Designing an antibody Fv against a streptococcal bacteriocin immunity protein

How can an antibody cover a hydrophobic patch while satisfying the acidic and basic side chains around it? That is the problem posed by this site, made of helices and a short loop, on a bacteriocin immunity protein from Streptococcus. All structures and binding outcomes here are computed predictions, and none was measured in an experiment.

Target sequence: MTKSNNTQITDILNNIYNLIVNPETTENERELLVTFKNEIEVGKKDNDELLAELCRAIQVLAVRNLSKGKSLSSGVSDLSKTLTEFQEKSERNFNLARGLTSLGSLSFK

Starting Fv: VH: QITLKESGPTLVKPTQTLTLTCTVSGFSLTDYAVHWIRQPPGKALEWLGVILDDGSAHYNAAFMSRLTITKDNSKNQVVLTMNNMDPVDTATYYCARFKKMQIGFAYWGQGTLVTVSS VL: DIQMTQSPSSLSASVGDRVTITCKASQDIGNLVAWYQQKPGKAPKLLIYDASKRPTGVPDRFSGSGYGTDFTFTISSLQPEDIATYFCQQFFYFPLTFGQGTKLEIK

Predicted complex (target, then binder):
Amino acid sequence: MTKSNNTQITDILNNIYNLIVNPETTENERELLVTFKNEIEVGKKDNDELLAELCRAIQVLAVRNLSKGKSLSSGVSDLSKTLTEFQEKSERNFNLARGLTSLGSLSFK
Amino acid sequence: QITLKESGPTLVKPTQTLTLTCTVSGFSLTDYAVHWIRQPPGKALEWLGVILDDGSAHYNAAFMSRLTITKDNSKNQVVLTMNNMDPVDTATYYCARFKKMQIGFAYWGQGTLVTVSS
Amino acid sequence: DIQMTQSPSSLSASVGDRVTITCKASQDIGNLVAWYQQKPGKAPKLLIYDASKRPTGVPDRFSGSGYGTDFTFTISSLQPEDIATYFCQQFFYFPLTFGQGTKLEIK
């Protein structure tokens, strides 16, 4: 049996909640995660849309951190990888439904 | 049934080392962080530190020099060690845990009063 | 460290009254605020998380609101069993910090 998107999304949400309360999560990272948590709880947008927005916001923060000689915390870095893989899988499934072949995203450096 | 229970000495002399054990039941320490929090008589609660599911520990800087938190996952035990106890450290000591996807201490031990006195 | 300042430090009210307790954070903490009830000799009990949400099993007379630095906890109709100390806590900055508490008594 293949995991549903709702089950996979629930696992991602659990991880996000754990990261919010993790002392290693930086204040800037926590702000992003709390904003996302509150938007999910309002229920105005699709969870997939919100996860994609969070993924982009984390990537922006990662670039800003690098300019200051900093990196993401290890937990948020792992979350970013998970979100990227989730988006690539969803894009592949959409392309297969339309009869297109996805080349897939290359790994992050 | 999720439970946490603190155990250890109730009387400690100044300069001695306090060791408290939090014994947990109904969940695995590999899945949940456990926090230590204390309350001096008649005063606000003070967060001491946390041991995460991966075994890493993080401390309140005010206590960091004399505080160690460890755990044994197989024994369901989290251990607080606090060196150089002083009468101002007299407090009820609690271990506590979040409920999944709720940012708040939903589960507390009953607490153990530790008196530091000569 | 983030200071959580409660008002009032104590209050007396009658059964059926609306009771309001406030908590002010020294910096913006979003909505990461919990409220606890503590009876003498007992561990704290979580009543409110995320500034306004009730855990399962908490009566709906308990409520909370606020965002940023100013937070409010309300008991809509005070019951005899609500005699306790109430306090807030923030979860945004480490170390985690608690309000000093508000003792609630029934007239």
């Amino acid at each position: 049996m293949t995991k549903s998107n709702n089950t996979q999304i629930t696992d991602i949400l659990n991880n996000i909640y754990n990261l919010i309360v993790n002392p290693e999560t930086t204040e800037n990272e926590r702000e992003l995660l709390v904003t996302f948590k509150n938007e999910i709880e309002v229920g105005k947008k699709d969870n997939d849309e919100l996860l994609a927005e969070l993924c982009r916001a984390i990537q922006v923060l990662a670039v800003r951190n690098l300019s200051k000689g900093k990196s993401l915390s290890s937990g948020v870095s792992d979350l970013s990888k998970t979100l990227t893989e989730f988006q690539e899988k969803s894009e592949r499934n959409f392309n297969l439904a339309r009869g297109l072949t996805s080349l897939g995203s290359l790994s992050f450096k | 049934q999720i439970t946490l229970k603190e155990s250890g000495p109730t009387l400690v002399k100044p300069t001695q080392t306090l060791t408290l054990t939090c014994t947990v039941s109904g969940f695995s320490l590999t899945d949940y962080a456990v926090h230590w929090i204390r309350q001096p008589p008649g005063k606000a609660l003070e967060w001491l530190g946390v041991i995460l599911d991966d075994g890493s520990a993080h401390y309140n800087a005010a206590f960091m020099s004399r505080l160690t938190i460890t755990k044994d996952n197989s024994k369901n035990q989290v251990v607080l060690t606090m060196n150089n106890m002083d009468p101002v450290d007299t407090a009820t000591y609690y271990c506590a845990r979040f409920k999944k996807m709720q940012i708040g201490f939903a589960y507390w031990g009953q607490g153990t009063l530790v008196t530091v006195s000569s | 460290d983030i200071q959580m300042t409660q008002s009032p430090s104590s209050l007396s009210a009658s059964v059926g009254d609306r009771v309001t307790i406030t908590c002010k954070a020294s910096q913006d903490i979003g909505n990461l605020v919990a409220w606890y009830q503590q009876k003498p000799g007992k561990a704290p009990k979580l009543l409110i998380y995320d500034a306004s949400k009730r855990p399962t099993g908490v009566p709906d007379r308990f409520s909370g609101s606020g965002y940023g630095t100013d937070f409010t906890f309300t008991i809509s109709s005070l019951q005899p069993e609500d005699i306790a100390t109430y306090f807030c806590q923030q979860f945004f900055y480490f170390p985690l910090t608690f309000g000093q508490g508000t003792k609630l008594e029934i007239k």

Residues are numbered sequentially along each chain, without an antibody numbering scheme. At the start, heavy-chain F98 and I103 and light-chain F94 gather around target V21, while light-chain D50 and K53 form salt bridges with target K37 and E41, respectively. Each variant is built from and compared with the reference, the best design so far.

1. Problem: What does heavy-chain F98M + light-chain F94Y do to the starting design? Solution: It is expected to enhance affinity, and both replacements enter the reference. In CDR-H3, the flexible M98 lies against target V21 as the phenylalanine did. In CDR-L3, Y94 keeps contact with target V21 and P23, gives up N22 and R30, and gains a hydrogen bond to the V21 backbone. The added hydroxyl plausibly helps, but neither replacement is tested alone.

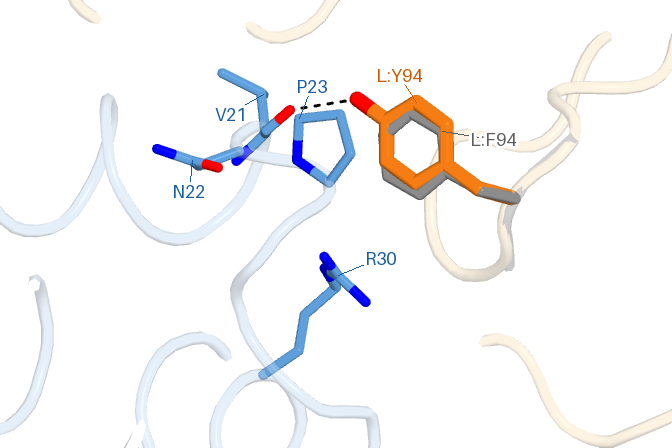
Light-chain F94Y is shown with the old side chain gray, the new one orange and target V21, N22, P23 and R30 blue. Each close-up shows one of several predicted models, with close polar atoms joined by dashes; the discussion ignores those that don't recur across predictions.

2. Problem: How does light-chain Y93H + Y94D fare in CDR-L3? Solution: A large drop in affinity is expected. In the reference, Y93 rests against target E27, and Y94 covers target V21 and P23. The variant cannot be placed reliably on the target, so its contacts are unknown. Exchanging both tyrosines for smaller, more polar residues probably sacrifices packing.

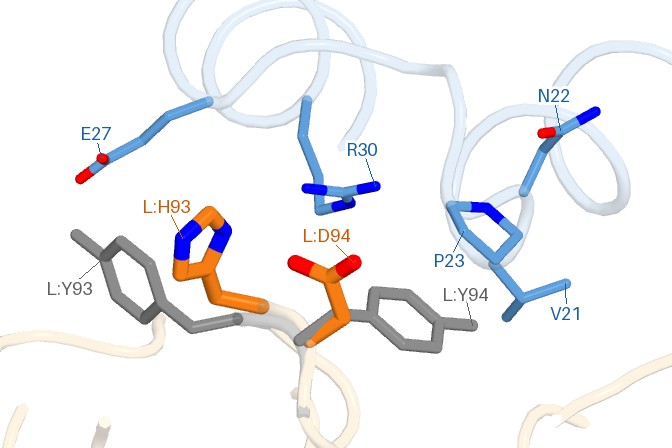
Light-chain Y93H + Y94D is shown with target V21, N22, P23, E27 and R30.

3. Problem: What follows from heavy-chain M101Y + light-chain F92Y? Solution: The pair is expected to reduce affinity sharply. In CDR-H3, Y101 touches target N14 and Y17, as methionine did. In CDR-L3, Y92 keeps its backbone hydrogen bond and packing with target R30 but loses E31. That loss, or the stiffer ring at heavy-chain 101, may matter, although such modest contact changes do not explain the size of the drop.

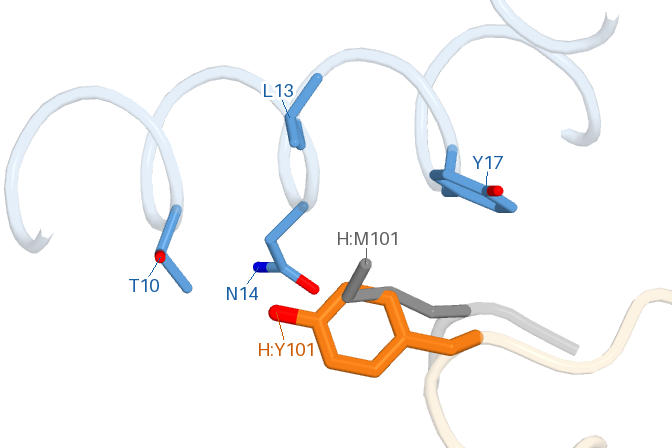
Heavy-chain M101Y appears beside target T10, L13, N14 and Y17.

4. Problem: What about heavy-chain M101R alone? Solution: It is expected to reduce affinity greatly. Methionine lies against target N14 and Y17, whereas the arginine variant has no dependable modelled placement. A longer, charged side chain may be hard to accommodate in this particular reference, but there are no new contacts to confirm that.

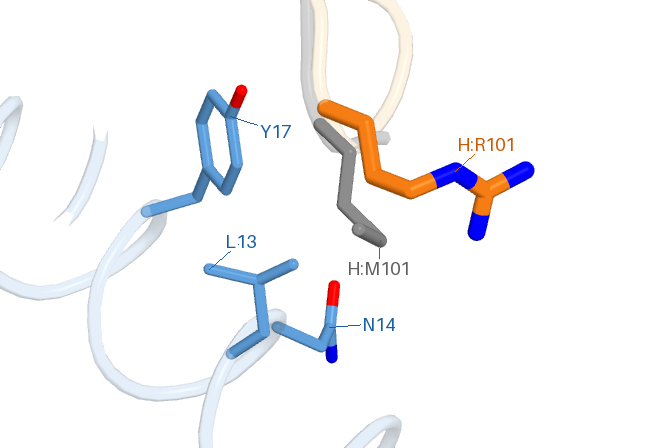
Heavy-chain M101R is laid onto the reference pose near target L13, N14 and Y17.

5. Problem: How does heavy-chain L52V + light-chain Y94M compare? Solution: Much weaker binding is predicted. In the reference, L52 of CDR-H2 and Y94 both touch target P23. Valine has a shorter reach than leucine, and methionine lacks the ring and hydroxyl that tyrosine offers target V21. Either could loosen the fit, but the variant's position on the target is too uncertain to tell.

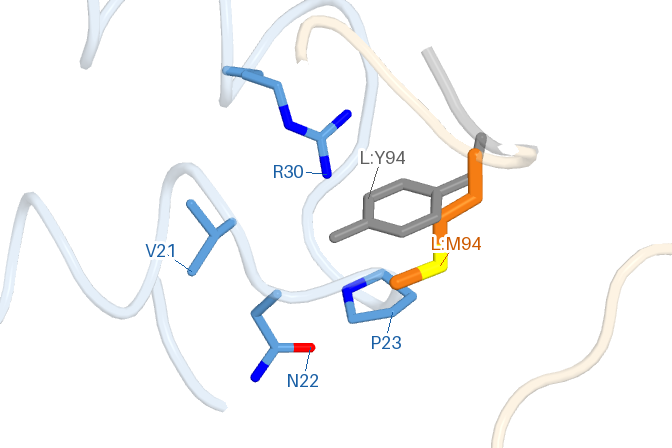
Light-chain Y94M is overlaid on the reference pose with target V21, N22, P23 and R30.

6. Problem: What does light-chain Y94D do with Y93 left in place? Solution: This replacement alone is expected to reduce affinity severely, and no trustworthy complex emerges. Aspartate is probably too short to reproduce tyrosine's hydrogen bond to the target V21 backbone. It would also bring a charge beside nonpolar V21 and P23, where shedding water is costly.

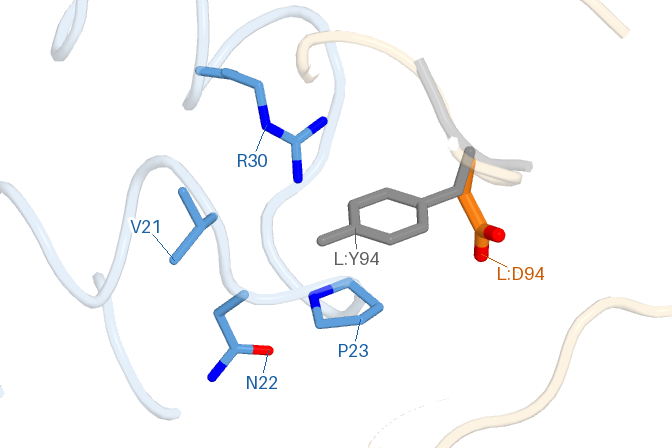
Light-chain Y94D is drawn with target V21, N22, P23 and R30.

7. Problem: What happens when light-chain D50R reverses a charge in CDR-L2? Solution: Affinity is expected to fall steeply. D50 pairs with target K37 but also sits near the like-charged target E41. Arginine could in principle attract E41, yet the variant has no reliable binding arrangement. The likely lesson is that the K37 salt bridge is worth more than relief from the neighbouring repulsion.

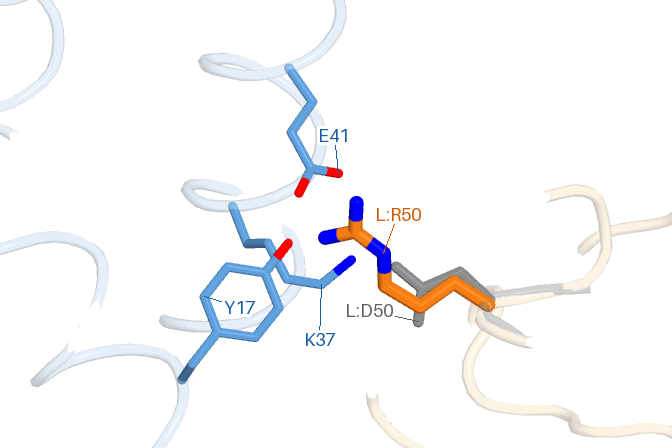
Light-chain D50R is placed on the reference pose beside target Y17, K37 and E41.

8. Problem: What is the effect of heavy-chain L52V + light-chain F92L? Solution: Together they are expected to reduce affinity by a wide margin. Where L52 sat against target P23, V52 only grazes N22 and P23. Light-chain L92 retains the backbone hydrogen bond to target R30 and the contact with E31, but no longer packs against R30. Both side chains shrink, so thinner packing is a reasonable explanation, with the share of each unknown.

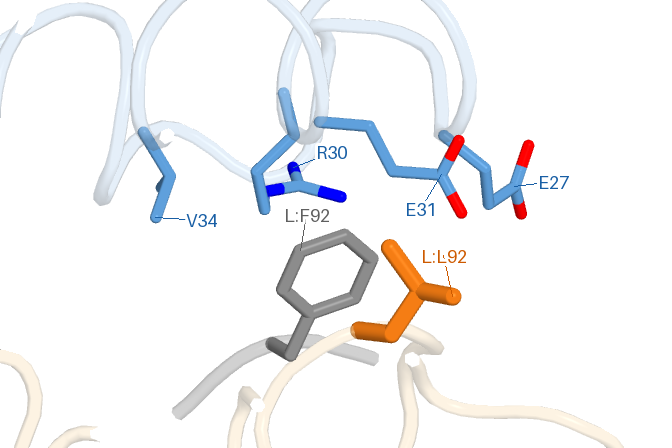
Light-chain F92L is shown among target E27, R30, E31 and V34.

9. Problem: Where does heavy-chain M101R + light-chain Y94W lead? Solution: Predicted affinity is far lower. The reference uses M101 against target N14 and Y17, and Y94 against target V21 and P23; the new contacts cannot be assigned with confidence. Since M101R alone gives a large drop in this same reference, the result says little about tryptophan.

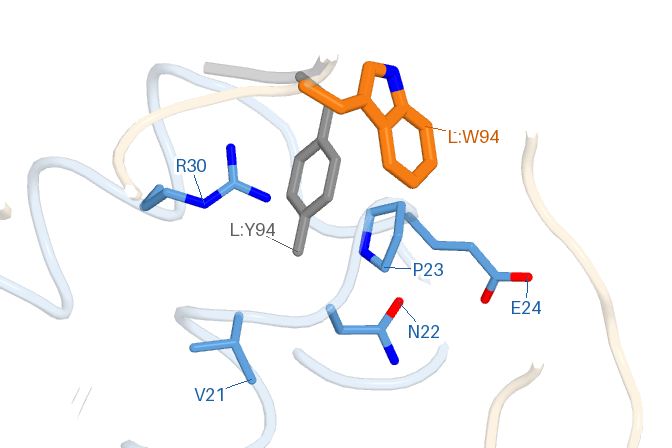
Light-chain Y94W is superimposed on the reference pose with target V21, N22, P23, E24 and R30.

10. Problem: What comes of heavy-chain S56R in CDR-H2? Solution: It is expected to enhance affinity and joins the reference. Serine scarcely reaches target E24, while the long, positive arginine forms a salt bridge with it. Heavy-chain L52 loses its contact with target P23, so the new charge pair appears to outweigh that packing.

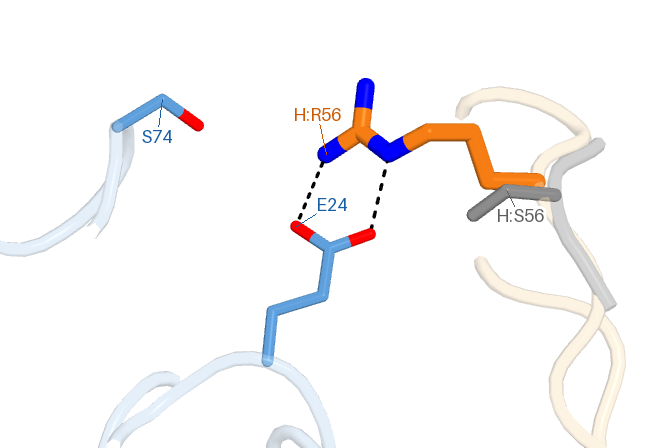
Heavy-chain S56R appears with target E24 and S74.

11. Problem: With heavy-chain R56 present, what does heavy-chain M98F + light-chain Y94F do? Solution: Restoring the starting phenylalanines is expected to reduce affinity greatly. F98 still meets target V21. F94 keeps target V21, P23 and R30, all of which Y94 touches in this reference, and adds N22, but the hydrogen bond to the V21 backbone disappears. This again suggests that the bond is useful, although the two positions remain entangled.

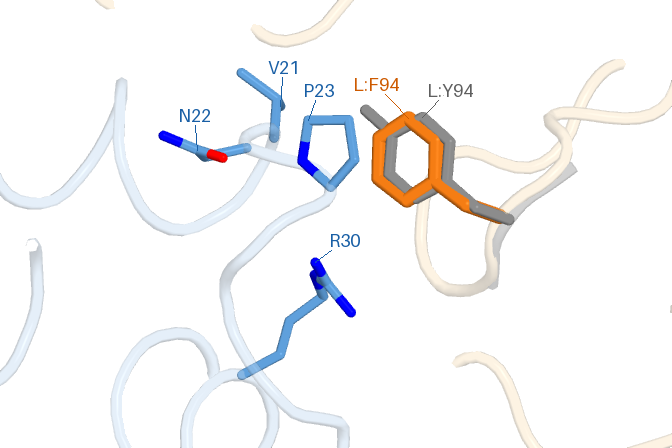
Light-chain Y94F is seen beside target V21, N22, P23 and R30.

12. Problem: How does light-chain F92K + Y94W turn out? Solution: Affinity is expected to stay about the same, and the reference is retained. K92 keeps the backbone hydrogen bond to target R30 and trades aromatic packing for a salt bridge with target E31. W94 covers target V21, N22 and P23, but loses tyrosine's hydrogen bond and its R30 contact. A gain may offset a loss, or both replacements may be nearly neutral.

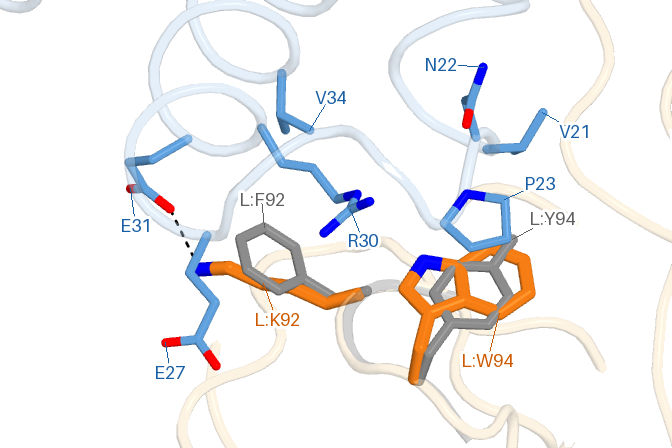
Light-chain F92K + Y94W is shown with target V21, N22, P23, E27, R30, E31 and V34.

13. Problem: What does heavy-chain R56K, one positive residue for another, change? Solution: It is expected to reduce affinity, so arginine stays. Both residues form a salt bridge with target E24, leaving the difference unexplained by the contacts. Arginine's broad guanidinium group may engage the carboxylate with better geometry.

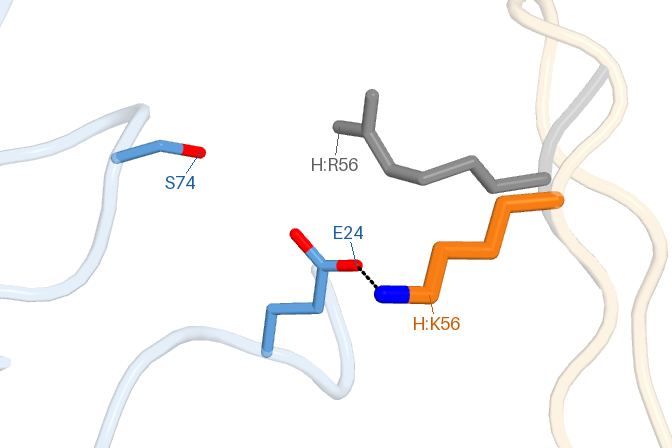
Heavy-chain R56K is drawn with target E24 and S74.

14. Problem: What results from heavy-chain M101R + light-chain G30L? Solution: The pair is expected to enhance affinity, and both are carried forward. R101 keeps methionine's contact with target Y17 and exchanges packing against L13 and N14 for hydrogen bonds to N14 and the T10 backbone. In CDR-L1, where glycine made no lasting contact, L30 lies against target E31 and V34. Heavy-chain I103 meanwhile loses target Y17 and I20. Given variant 4, arginine seems to depend on its context, which now includes light-chain L30 and heavy-chain R56. Whether it adds to the gain or is merely tolerated is unresolved.

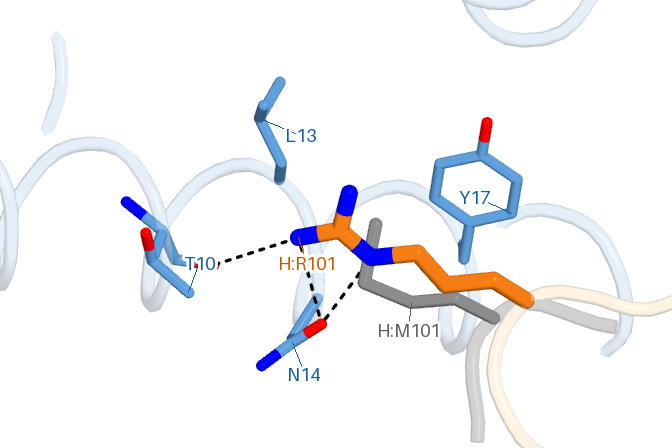
Heavy-chain M101R is shown beside target T10, L13, N14 and Y17.

15. Problem: How does heavy-chain R56S + R101Y compare with the reference? Solution: Reduced affinity is expected, and neither replacement is kept. Serine gives up the salt bridge to target E24, and heavy-chain H58 loses its hydrogen bond to that residue, although heavy-chain L52 regains target P23. Y101 lies against target N14 and Y17 without arginine's hydrogen bonds. Lost polar contacts at either position could account for the decline.

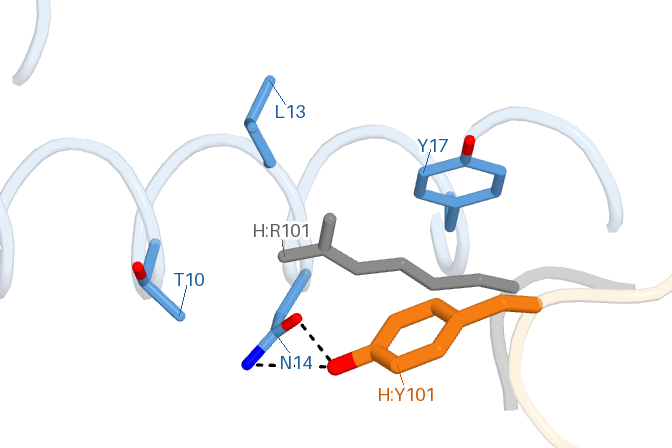
Heavy-chain R101Y appears with target T10, L13, N14 and Y17.

The best design overall is variant 14, carrying heavy-chain S56R + F98M + M101R and light-chain G30L + F94Y. It is expected to bind far more strongly than the start, and its interface is modelled with confidence.

Final Fv: VH: QITLKESGPTLVKPTQTLTLTCTVSGFSLTDYAVHWIRQPPGKALEWLGVILDDGRAHYNAAFMSRLTITKDNSKNQVVLTMNNMDPVDTATYYCARMKKRQIGFAYWGQGTLVTVSS VL: DIQMTQSPSSLSASVGDRVTITCKASQDILNLVAWYQQKPGKAPKLLIYDASKRPTGVPDRFSGSGYGTDFTFTISSLQPEDIATYFCQQFFYYPLTFGQGTKLEIK

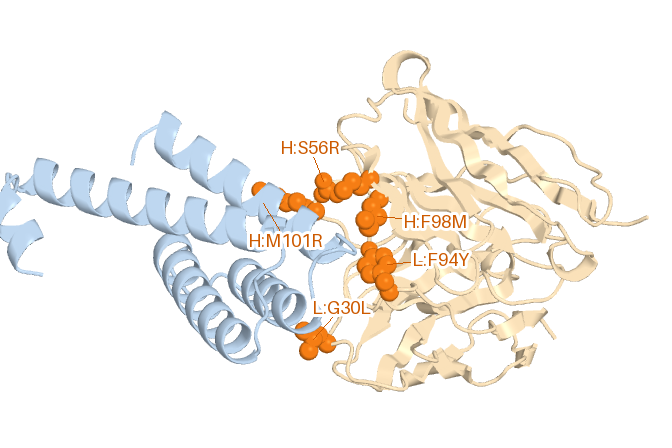
The whole final complex shows the target in pale blue and the binder in pale orange, with side chains that differ from the start as orange spheres.

What, then, does this target want? At the centre, the predictions favor nonpolar cover for target V21 from heavy-chain M98 and I103 and light-chain F91. Beside them they favor an aromatic residue at light-chain 94, with tyrosine offering a hydrogen bond to the target backbone; tryptophan is tolerated alongside light-chain K92. Light-chain L30, L32 and F92 extend the packing over target R30, E31 and V34.

Around that centre, the predictions favor matched polar partners: arginine over lysine or serine at heavy-chain 56 for target E24, and light-chain D50 for target K37. The modelled interface also retains light-chain K53 against target E41 and light-chain N31 against target N38, though neither is varied. Heavy-chain R101 reaches target T10 and N14, but is supported only in the company of light-chain L30 and heavy-chain R56.

The predictions argue against aspartate at light-chain 94, arginine at light-chain 50, and heavy-chain M101R without those accompanying replacements. They also disfavor shortening heavy-chain L52 while removing the ring at light-chain 92 or 94, and combining tyrosines at heavy-chain 101 and light-chain 92.